# Side-chain substitutions in a minibinder for ribosome-binding factor A

The target is ribosome-binding factor A from Cystobacterineae.

Target sequence: MTTHSRPERVGQEIQAAIGALLTRGELRDPRIGFITITGVKVSPDLRVAKVFYSMMGTDEEKKATQAGLDAAKPFVRRAVTSAVKLRVSPEVFFAFDASVGEGDKIDRLLREVRSKEGW

Starting binder: QKEREKFEKILKFIRIHFLNYRYYLGNNFEDYDENFERAFEKYEEGGSLEEILKELLKIIIEMITEILEHQNLSPRKRRSLRRELEFFEKLLKQ

The predicted pose of the binder on its target:
């Protein structure tokens, strides 16, 4: 029976902590659009947490969102450390996840499925 | 690629967004959770892929609509979320 590694468990806890920030509306920087958290990857030594996100929007809106998230990193790091009860705070980074957020790709996949399945 | 694999990618995309919208609904997500899980049970039981997709998209659209009606979102967040609503409505109408 396989269990999750400690970095994977910490990543899941960090994702939940960031979800709580979203619930409470605490990512308030006006440059940040509506984001979808797609995952958190934590380095094996637990010193770095990369938070992957997606959004729908123009390139300018995506740049603004990234800038707002970058500015929020110290706040997010503190919130994560407190919520997850980490003795050593990981550095938190936000990275756009192009693999999940492309609506045009999903639209094409659905059309292909409908064509083959006879919908 | 097998069409089941493509459909599963679509389901994964929908589920990622479903889980994210839950963050914004606070304590008002239990009915959505039950309905969402029921649709996945139908998938595991070999139900109609088209009907399952329509059921999931309706849930997503209802969740987004509730967020837009009840949350105090910045103009930028509201605009982004309306784009997501339009996207899922487009998928449903097809």
């Amino acid at each position: 029976m396989t269990t999750h590694s400690r970095p994977e468990r910490v990543g899941q806890e960090i994702q939940a902590a960031i979800g709580a920030l979203l619930t409470r509306g605490e990512l308030r920087d006006p440059r940040i659009g509506f984001i979808t958290i797609t995952g958190v990857k934590v380095s094996p030594d637990l010193r770095v947490a990369k938070v992957f996100y997606s959004m729908m929007g123009t390139d300018e809106e995506k740049k603004a969102t990234q800038a707002g998230l970058d500015a929020a990193k110290p706040f997010v790091r503190r919130a994560v450390t407190s919520a997850v009860k980490l003795r050593v705070s990981p550095e938190v980074f936000f990275a756009f996840d192009a693999s999940v957020g492309e609506g045009d790709k999903i639209d094409r996949l659905l059309r292909e499925v409908r064509s083959k399945e006879g919908w | 690629q097998k069409e089941r694999e493509k459909f599963e990618k679509i389901l994964k995309f929908i589920r990622i967004h479903f889980l994210n919208y839950r963050y914004y609904l606070g304590n008002n997500f239990e009915d959505y959770d039950e309905n969402f899980e029921r649709a996945f049970e139908k998938y595991e039981e070999g139900g109609s892929l088209e009907e399952i997709l329509k059921e999931l998209l309706k849930i997503i659209i209802e969740m987004i609509t509730e967020i837009l009606e009840h949350q105090n979102l910045s103009p930028r967040k509201r605009r982004s979320l309306r784009r997501e609503l339009e996207f899922f409505e487009k998928l449903l109408k097809q």

Every structure and outcome here is a model's prediction, plausible but never measured.

## Round 1: Y23I and S80H

Binder Y23 lies against target G19 and L22, its backbone hydrogen-bonded to T23, while binder S80 touches target F34 and bonds to its backbone. Relative to the starting baseline, predicted affinity drops sharply.

I23 touches target L22 and T23 without the hydrogen bond, and H80 bonds to target M56 instead of F34. Binder N20 also loses its bonds to the target backbone, suggesting that the bulkier histidine or branched isoleucine shifts the fit.

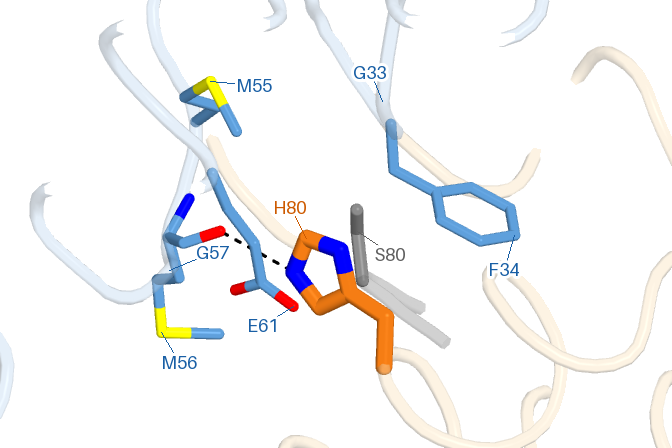
S80H near target F34 and M56, with the old side chain gray, the new one orange and target residues blue. Throughout, dashed lines are the polar contacts of just the one model drawn; the text goes by what most predictions agree on, which may be fewer bonds.

## Round 2: E3M and L91E

Binder E3 rests on target K116, and binder L91 on target D107 and L110. The predicted effect on binding is strongly unfavorable.

The model cannot place this variant reliably, so its contacts are unknown. A glutamate between acidic D107 and greasy L110 is a plausible culprit.

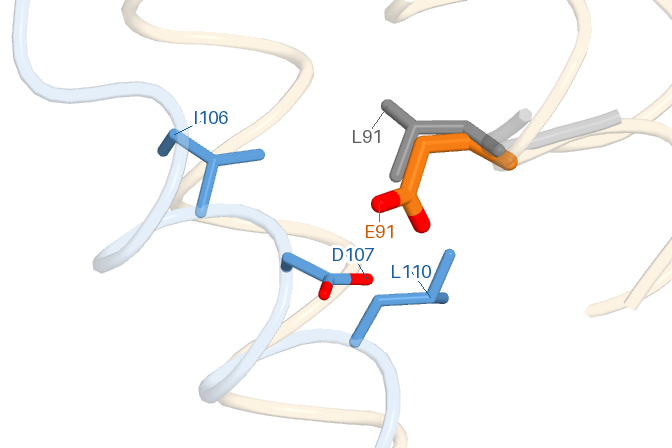
L91E overlaid on the baseline pose, near target I106, D107 and L110.

## Round 3: L19D and Y23R

Binder L19 makes no lasting target contact, while binder Y23 sits on target G19 and L22. All told, the variant is predicted to bind more strongly, and it becomes the baseline.

D19 stays clear of the target, R23 lies on target G19, and binder Y24 picks up target T23. The contacts offer little explanation, though the new charges, a helical turn apart, might stabilize the binder's helix.

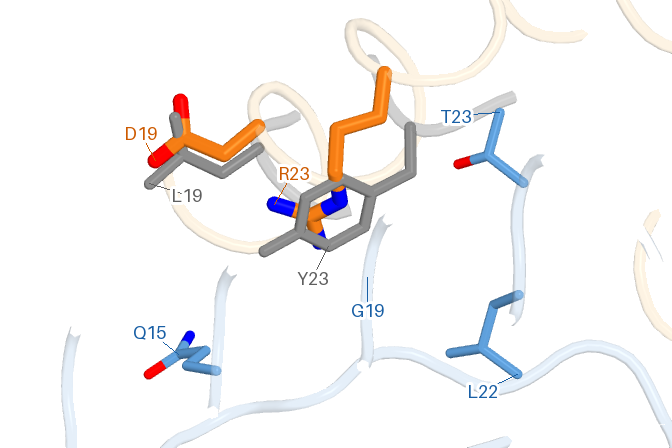
Y23R and L19D near target Q15, G19, L22 and T23.

## Round 4: I16M and L81I

Binder I16 touches target V100, and binder L81 touches target F34. This binder is a far weaker predicted hit than the baseline.

Both contacts survive, and M16 also reaches target T38. However, binder R23, R76 and K77 lose contact with target G19, I32 and L27, respectively. Even swaps between hydrophobic residues may change shape enough to unsettle their neighbors.

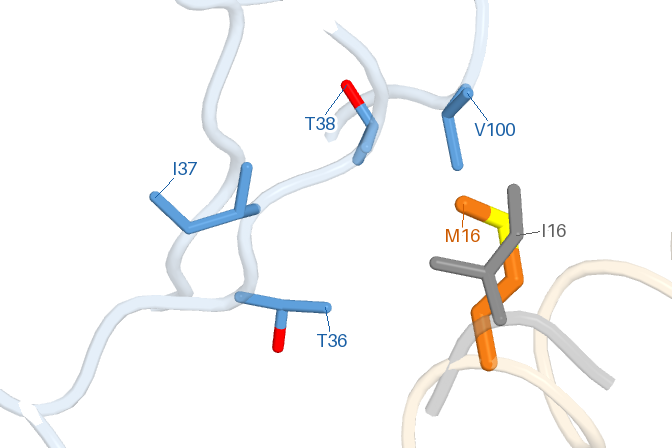
I16M near target T36, T38 and V100.

## Round 5: S74T and K77Q

Binder S74, in a loop, grazes target I32. Binder K77 touches target G33 and hydrogen-bonds to the backbone of L27. Under these substitutions, predicted binding is essentially unaffected, and the baseline stays.

T74 remains peripheral, and Q77 keeps G33 but drops the hydrogen bond, which appears dispensable.

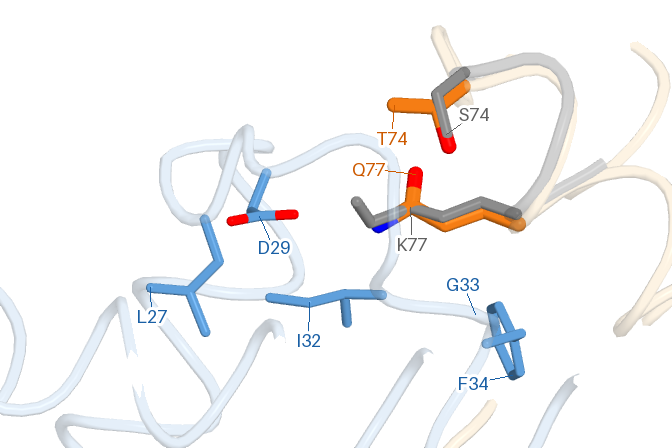
K77Q and S74T near target L27, I32 and G33.

## Round 6: R76L and S80T

Binder R76 lies along target R31, I32 and G33 and bonds to the backbone of P30. Binder S80 touches target G33 and F34, bonding to the latter's backbone. The variant is expected to bind more strongly and becomes the new baseline.

L76 gives up the hydrogen bond but keeps the packing and adds target E61. T80 retains its F34 bond and now touches target M55 and E61. Leucine may help by removing a positive charge beside target R31, and threonine by adding a methyl while keeping the hydroxyl. Their contributions cannot be separated.

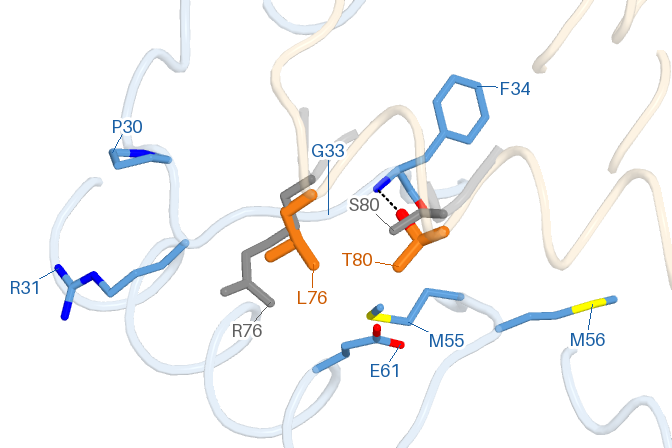
R76L and S80T near target R31, F34, M55 and E61.

## Round 7: K2R and K9A

Consider K2R, where the binder has no steady target contact, and K9A, which shortens a lysine resting on target L109. Predicted affinity is neither raised nor lowered, so the baseline holds.

R2 stays out of the interface, and A9 only brushes target I106 and L109. The lysine's packing probably contributes little.

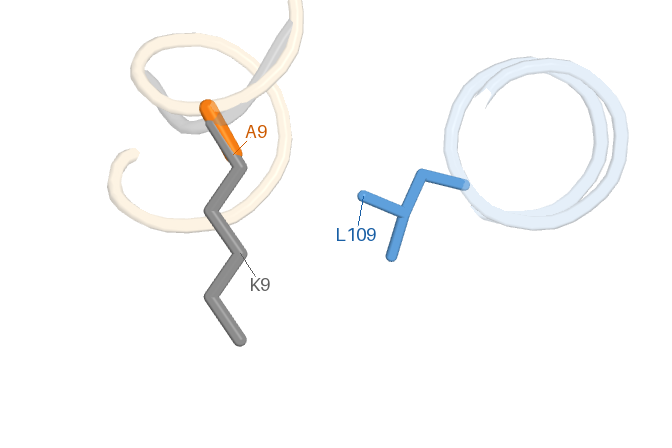
K9A beside target L109.

## Round 8: N20Q and Y21N

Binder N20 hydrogen-bonds to target T36 and the backbone of I35, while binder Y21 leans on target F34. The modelled effect on binding is unfavorable, and the pair is dropped.

Q20 bonds to the backbone of target I35 and I37 but loses the T36 bond. N21 still touches F34, without an aromatic ring to cover it. Farther off, binder K6 loses target E112 and V113, hinting that the helix has shifted.

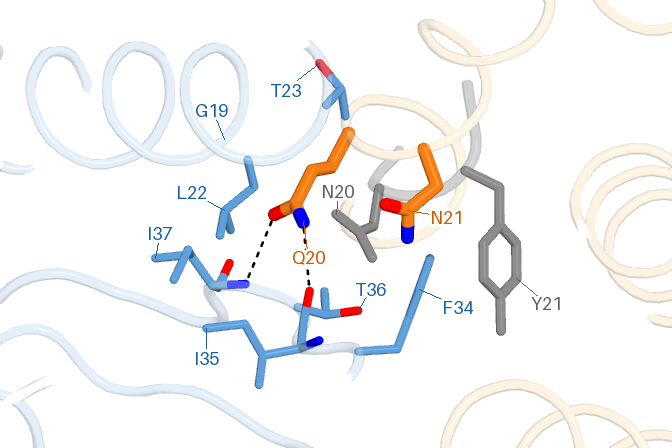
N20Q and Y21N near target F34, I35, T36 and I37.

## Round 9: E3R and L76W

Binder E3 touches target K116, and binder L76 fits against target R31, I32, G33 and E61. Overall, the variant is predicted to bind more weakly than the baseline.

R3 moves to target V113, bonding to its backbone. W76 bonds to the backbone of target R31 and keeps E61, but loses the packing along R31 to G33. Tryptophan may be too large here, or R3 may be repelled by K116.

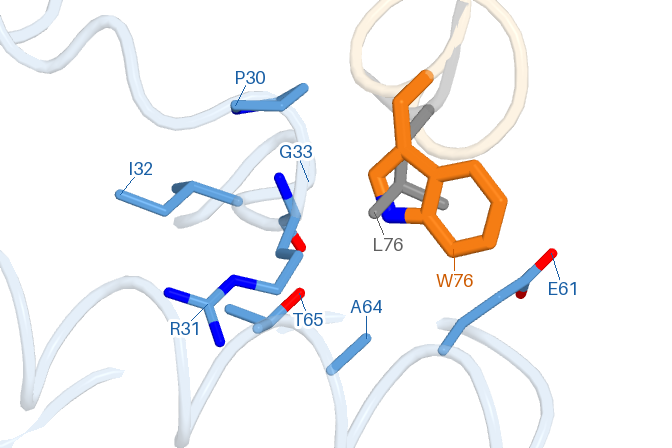
L76W near target R31, I32, G33 and E61.

## Round 10: Y21R and Q94L

Binder Y21 rests on target F34, while Q94, the binder's last residue, hydrogen-bonds to target D107 and R114. This binder comes out as a weaker predicted hit than the baseline.

R21 keeps F34 and bonds to target T36, while binder N20 loses its own T36 bond, perhaps through competition. L94 touches target L110 and R114 but can hydrogen-bond only through its backbone, another possible cost.

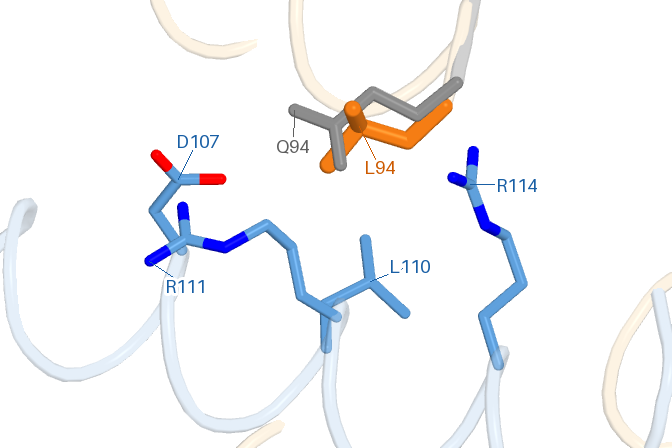
Q94L near target D107, L110 and R114.

## Round 11: E3D and K6Y

Binder E3 contacts target K116. Binder K6 lies across target L109, E112 and V113, forming a salt bridge with E112. With these substitutions, computed binding is about the same, and neither is kept.

D3 holds K116 but sits near acidic target E117. Y6 covers L109 and E112 without the salt bridge, and binder F7 picks up V113. Packing may make up for the poorer charge pairing.

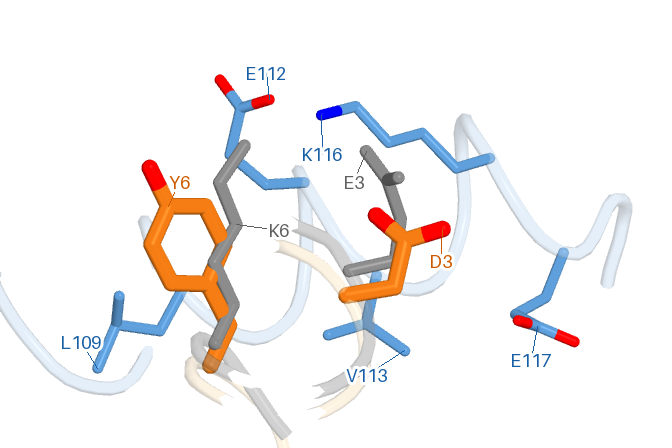
K6Y and E3D near target L109, E112, K116 and E117.

## Round 12: L81K and Q94N

Binder L81 sits against target F34, and binder Q94 bonds to target D107 and R114. The variant is expected to bind far more weakly than the baseline.

K81 still meets F34 but brings a charge to a hydrophobic contact. N94 keeps only its backbone bond to R114, apparently too short to reach glutamine's partners. Either change could be costly.

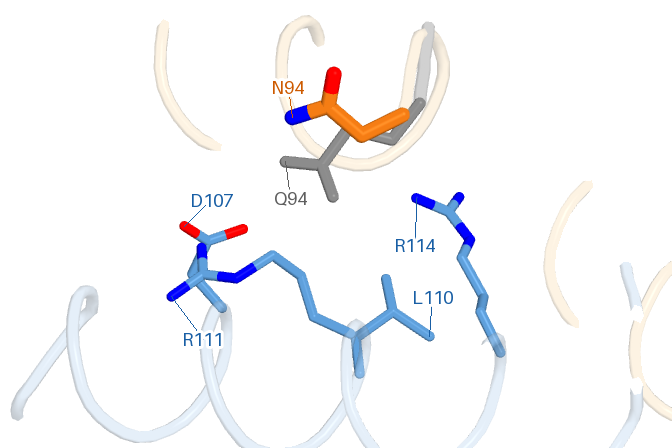
Q94N near target D107, L110 and R114.

## Round 13: E3A and L53R

Consider E3A, which trims the binder side chain touching target K116, and L53R, which replaces a leucine against target L110 and W119. Predicted affinity stays about level, leaving the baseline in place.

A3 touches target K116 and E117, and R53 keeps both of leucine's partners. Arginine's hydrocarbon stem can probably stand in for leucine here.

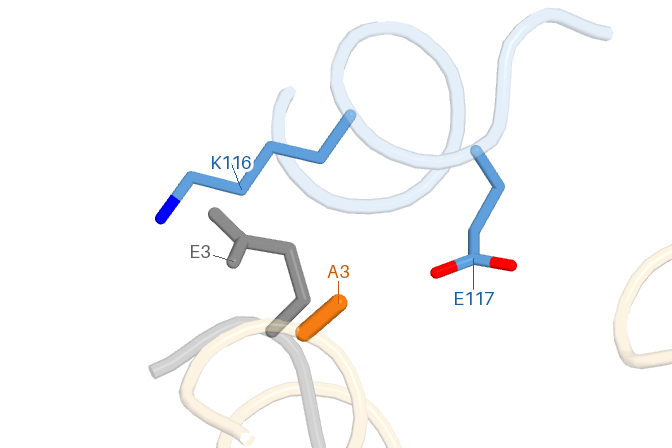
E3A near target K116 and E117.

## Round 14: E3M and L53H

Binder E3 again starts on target K116, and binder L53 on target L110 and W119. The predicted effect is neutral for binding, and the baseline is unchanged.

M3 touches target V113 and K116, while H53 preserves the L110 and W119 contacts. Tolerance of E3M here points toward L91E as the problem in round 2, though neither was tried alone.

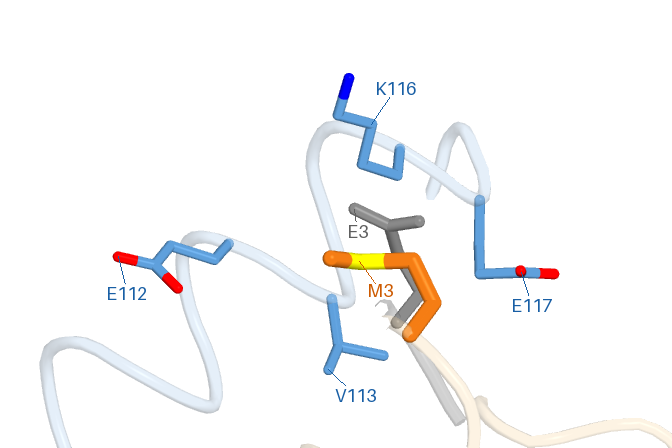
E3M near target V113, K116 and E117.

## Round 15: L76D and Q94K

Binder L76 nestles against target R31 to G33 and E61, and binder Q94 bonds to target D107 and R114. Taken together, the substitutions greatly weaken predicted binding.

D76 only skims the target's P30 to F34 loop, perhaps disfavored by nearby E61. K94 still touches R114 and bonds to it through the backbone, but like leucine and asparagine it loses glutamine's side-chain bonds.

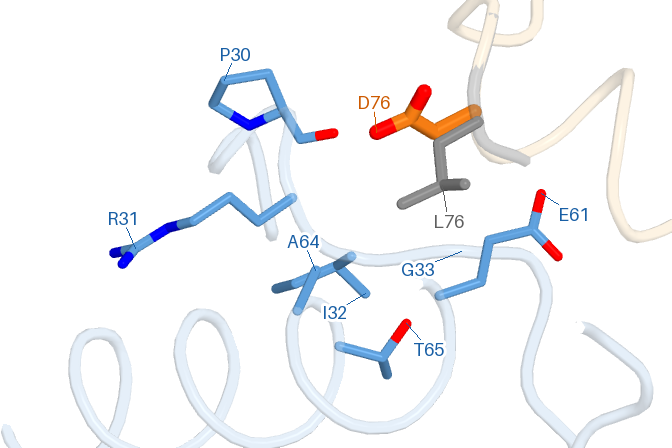
L76D near target P30, R31, G33 and E61.

## Round 16: I16Q and K77I

Binder I16 contacts target V100, while binder K77 touches target G33 and bonds to the backbone of L27 and I32. This binder is a weaker predicted hit than the baseline.

Q16 leaves V100 and bonds to the backbone of target T38. I77 touches target G33 and F34 but cannot make lysine's bonds. Since K77Q was tolerated, the lost V100 contact or isoleucine's branched shape may matter more.

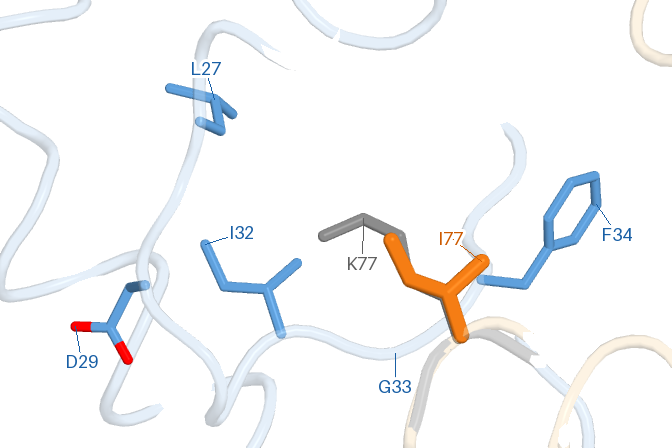
K77I near target L27, I32, G33 and F34.

## The final design

The best design comes from round 6. It carries L19D, Y23R, R76L and S80T, has a confidently modelled interface, and is predicted to bind more strongly than the start.

Final binder: QKEREKFEKILKFIRIHFDNYRRYLGNNFEDYDENFERAFEKYEEGGSLEEILKELLKIIIEMITEILEHQNLSPLKRRTLRRELEFFEKLLKQ

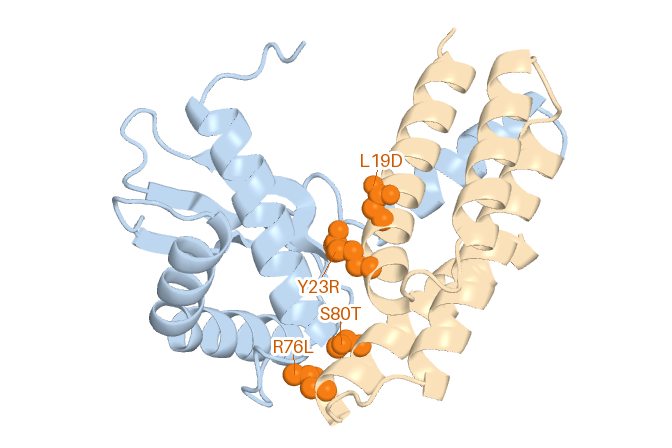
The final complex, with the target pale blue, the binder pale orange and the substituted side chains as orange spheres.

## What this target wants

Substitutions came in pairs, so these preferences are inferred. Around target R31 to T36, the predictions favor a medium-sized hydrophobic residue at binder position 76 and a small hydroxyl side chain at 80. They also favor keeping binder Y21 and L81 against target F34, and N20 bonded to target I35 and T36. Nearby, the binder's D19 and R23 are favored together.

Along target V100 to R114, the predictions favor hydrophobic binder residues I16 and L91, with Q94 bridging target D107 and R114. Binder I10, F13 and F87 add hydrophobic packing, and R79, R83 and K90 pair with target E61 or D107, though none of these was varied. Binder positions 2, 3, 6, 9, 53 and 74 appear more forgiving.

The predictions argue against tryptophan or aspartate at binder position 76, histidine at 80, a negative charge at 91, and replacing I16, Y21, L81 or Q94, even with a close chemical relative.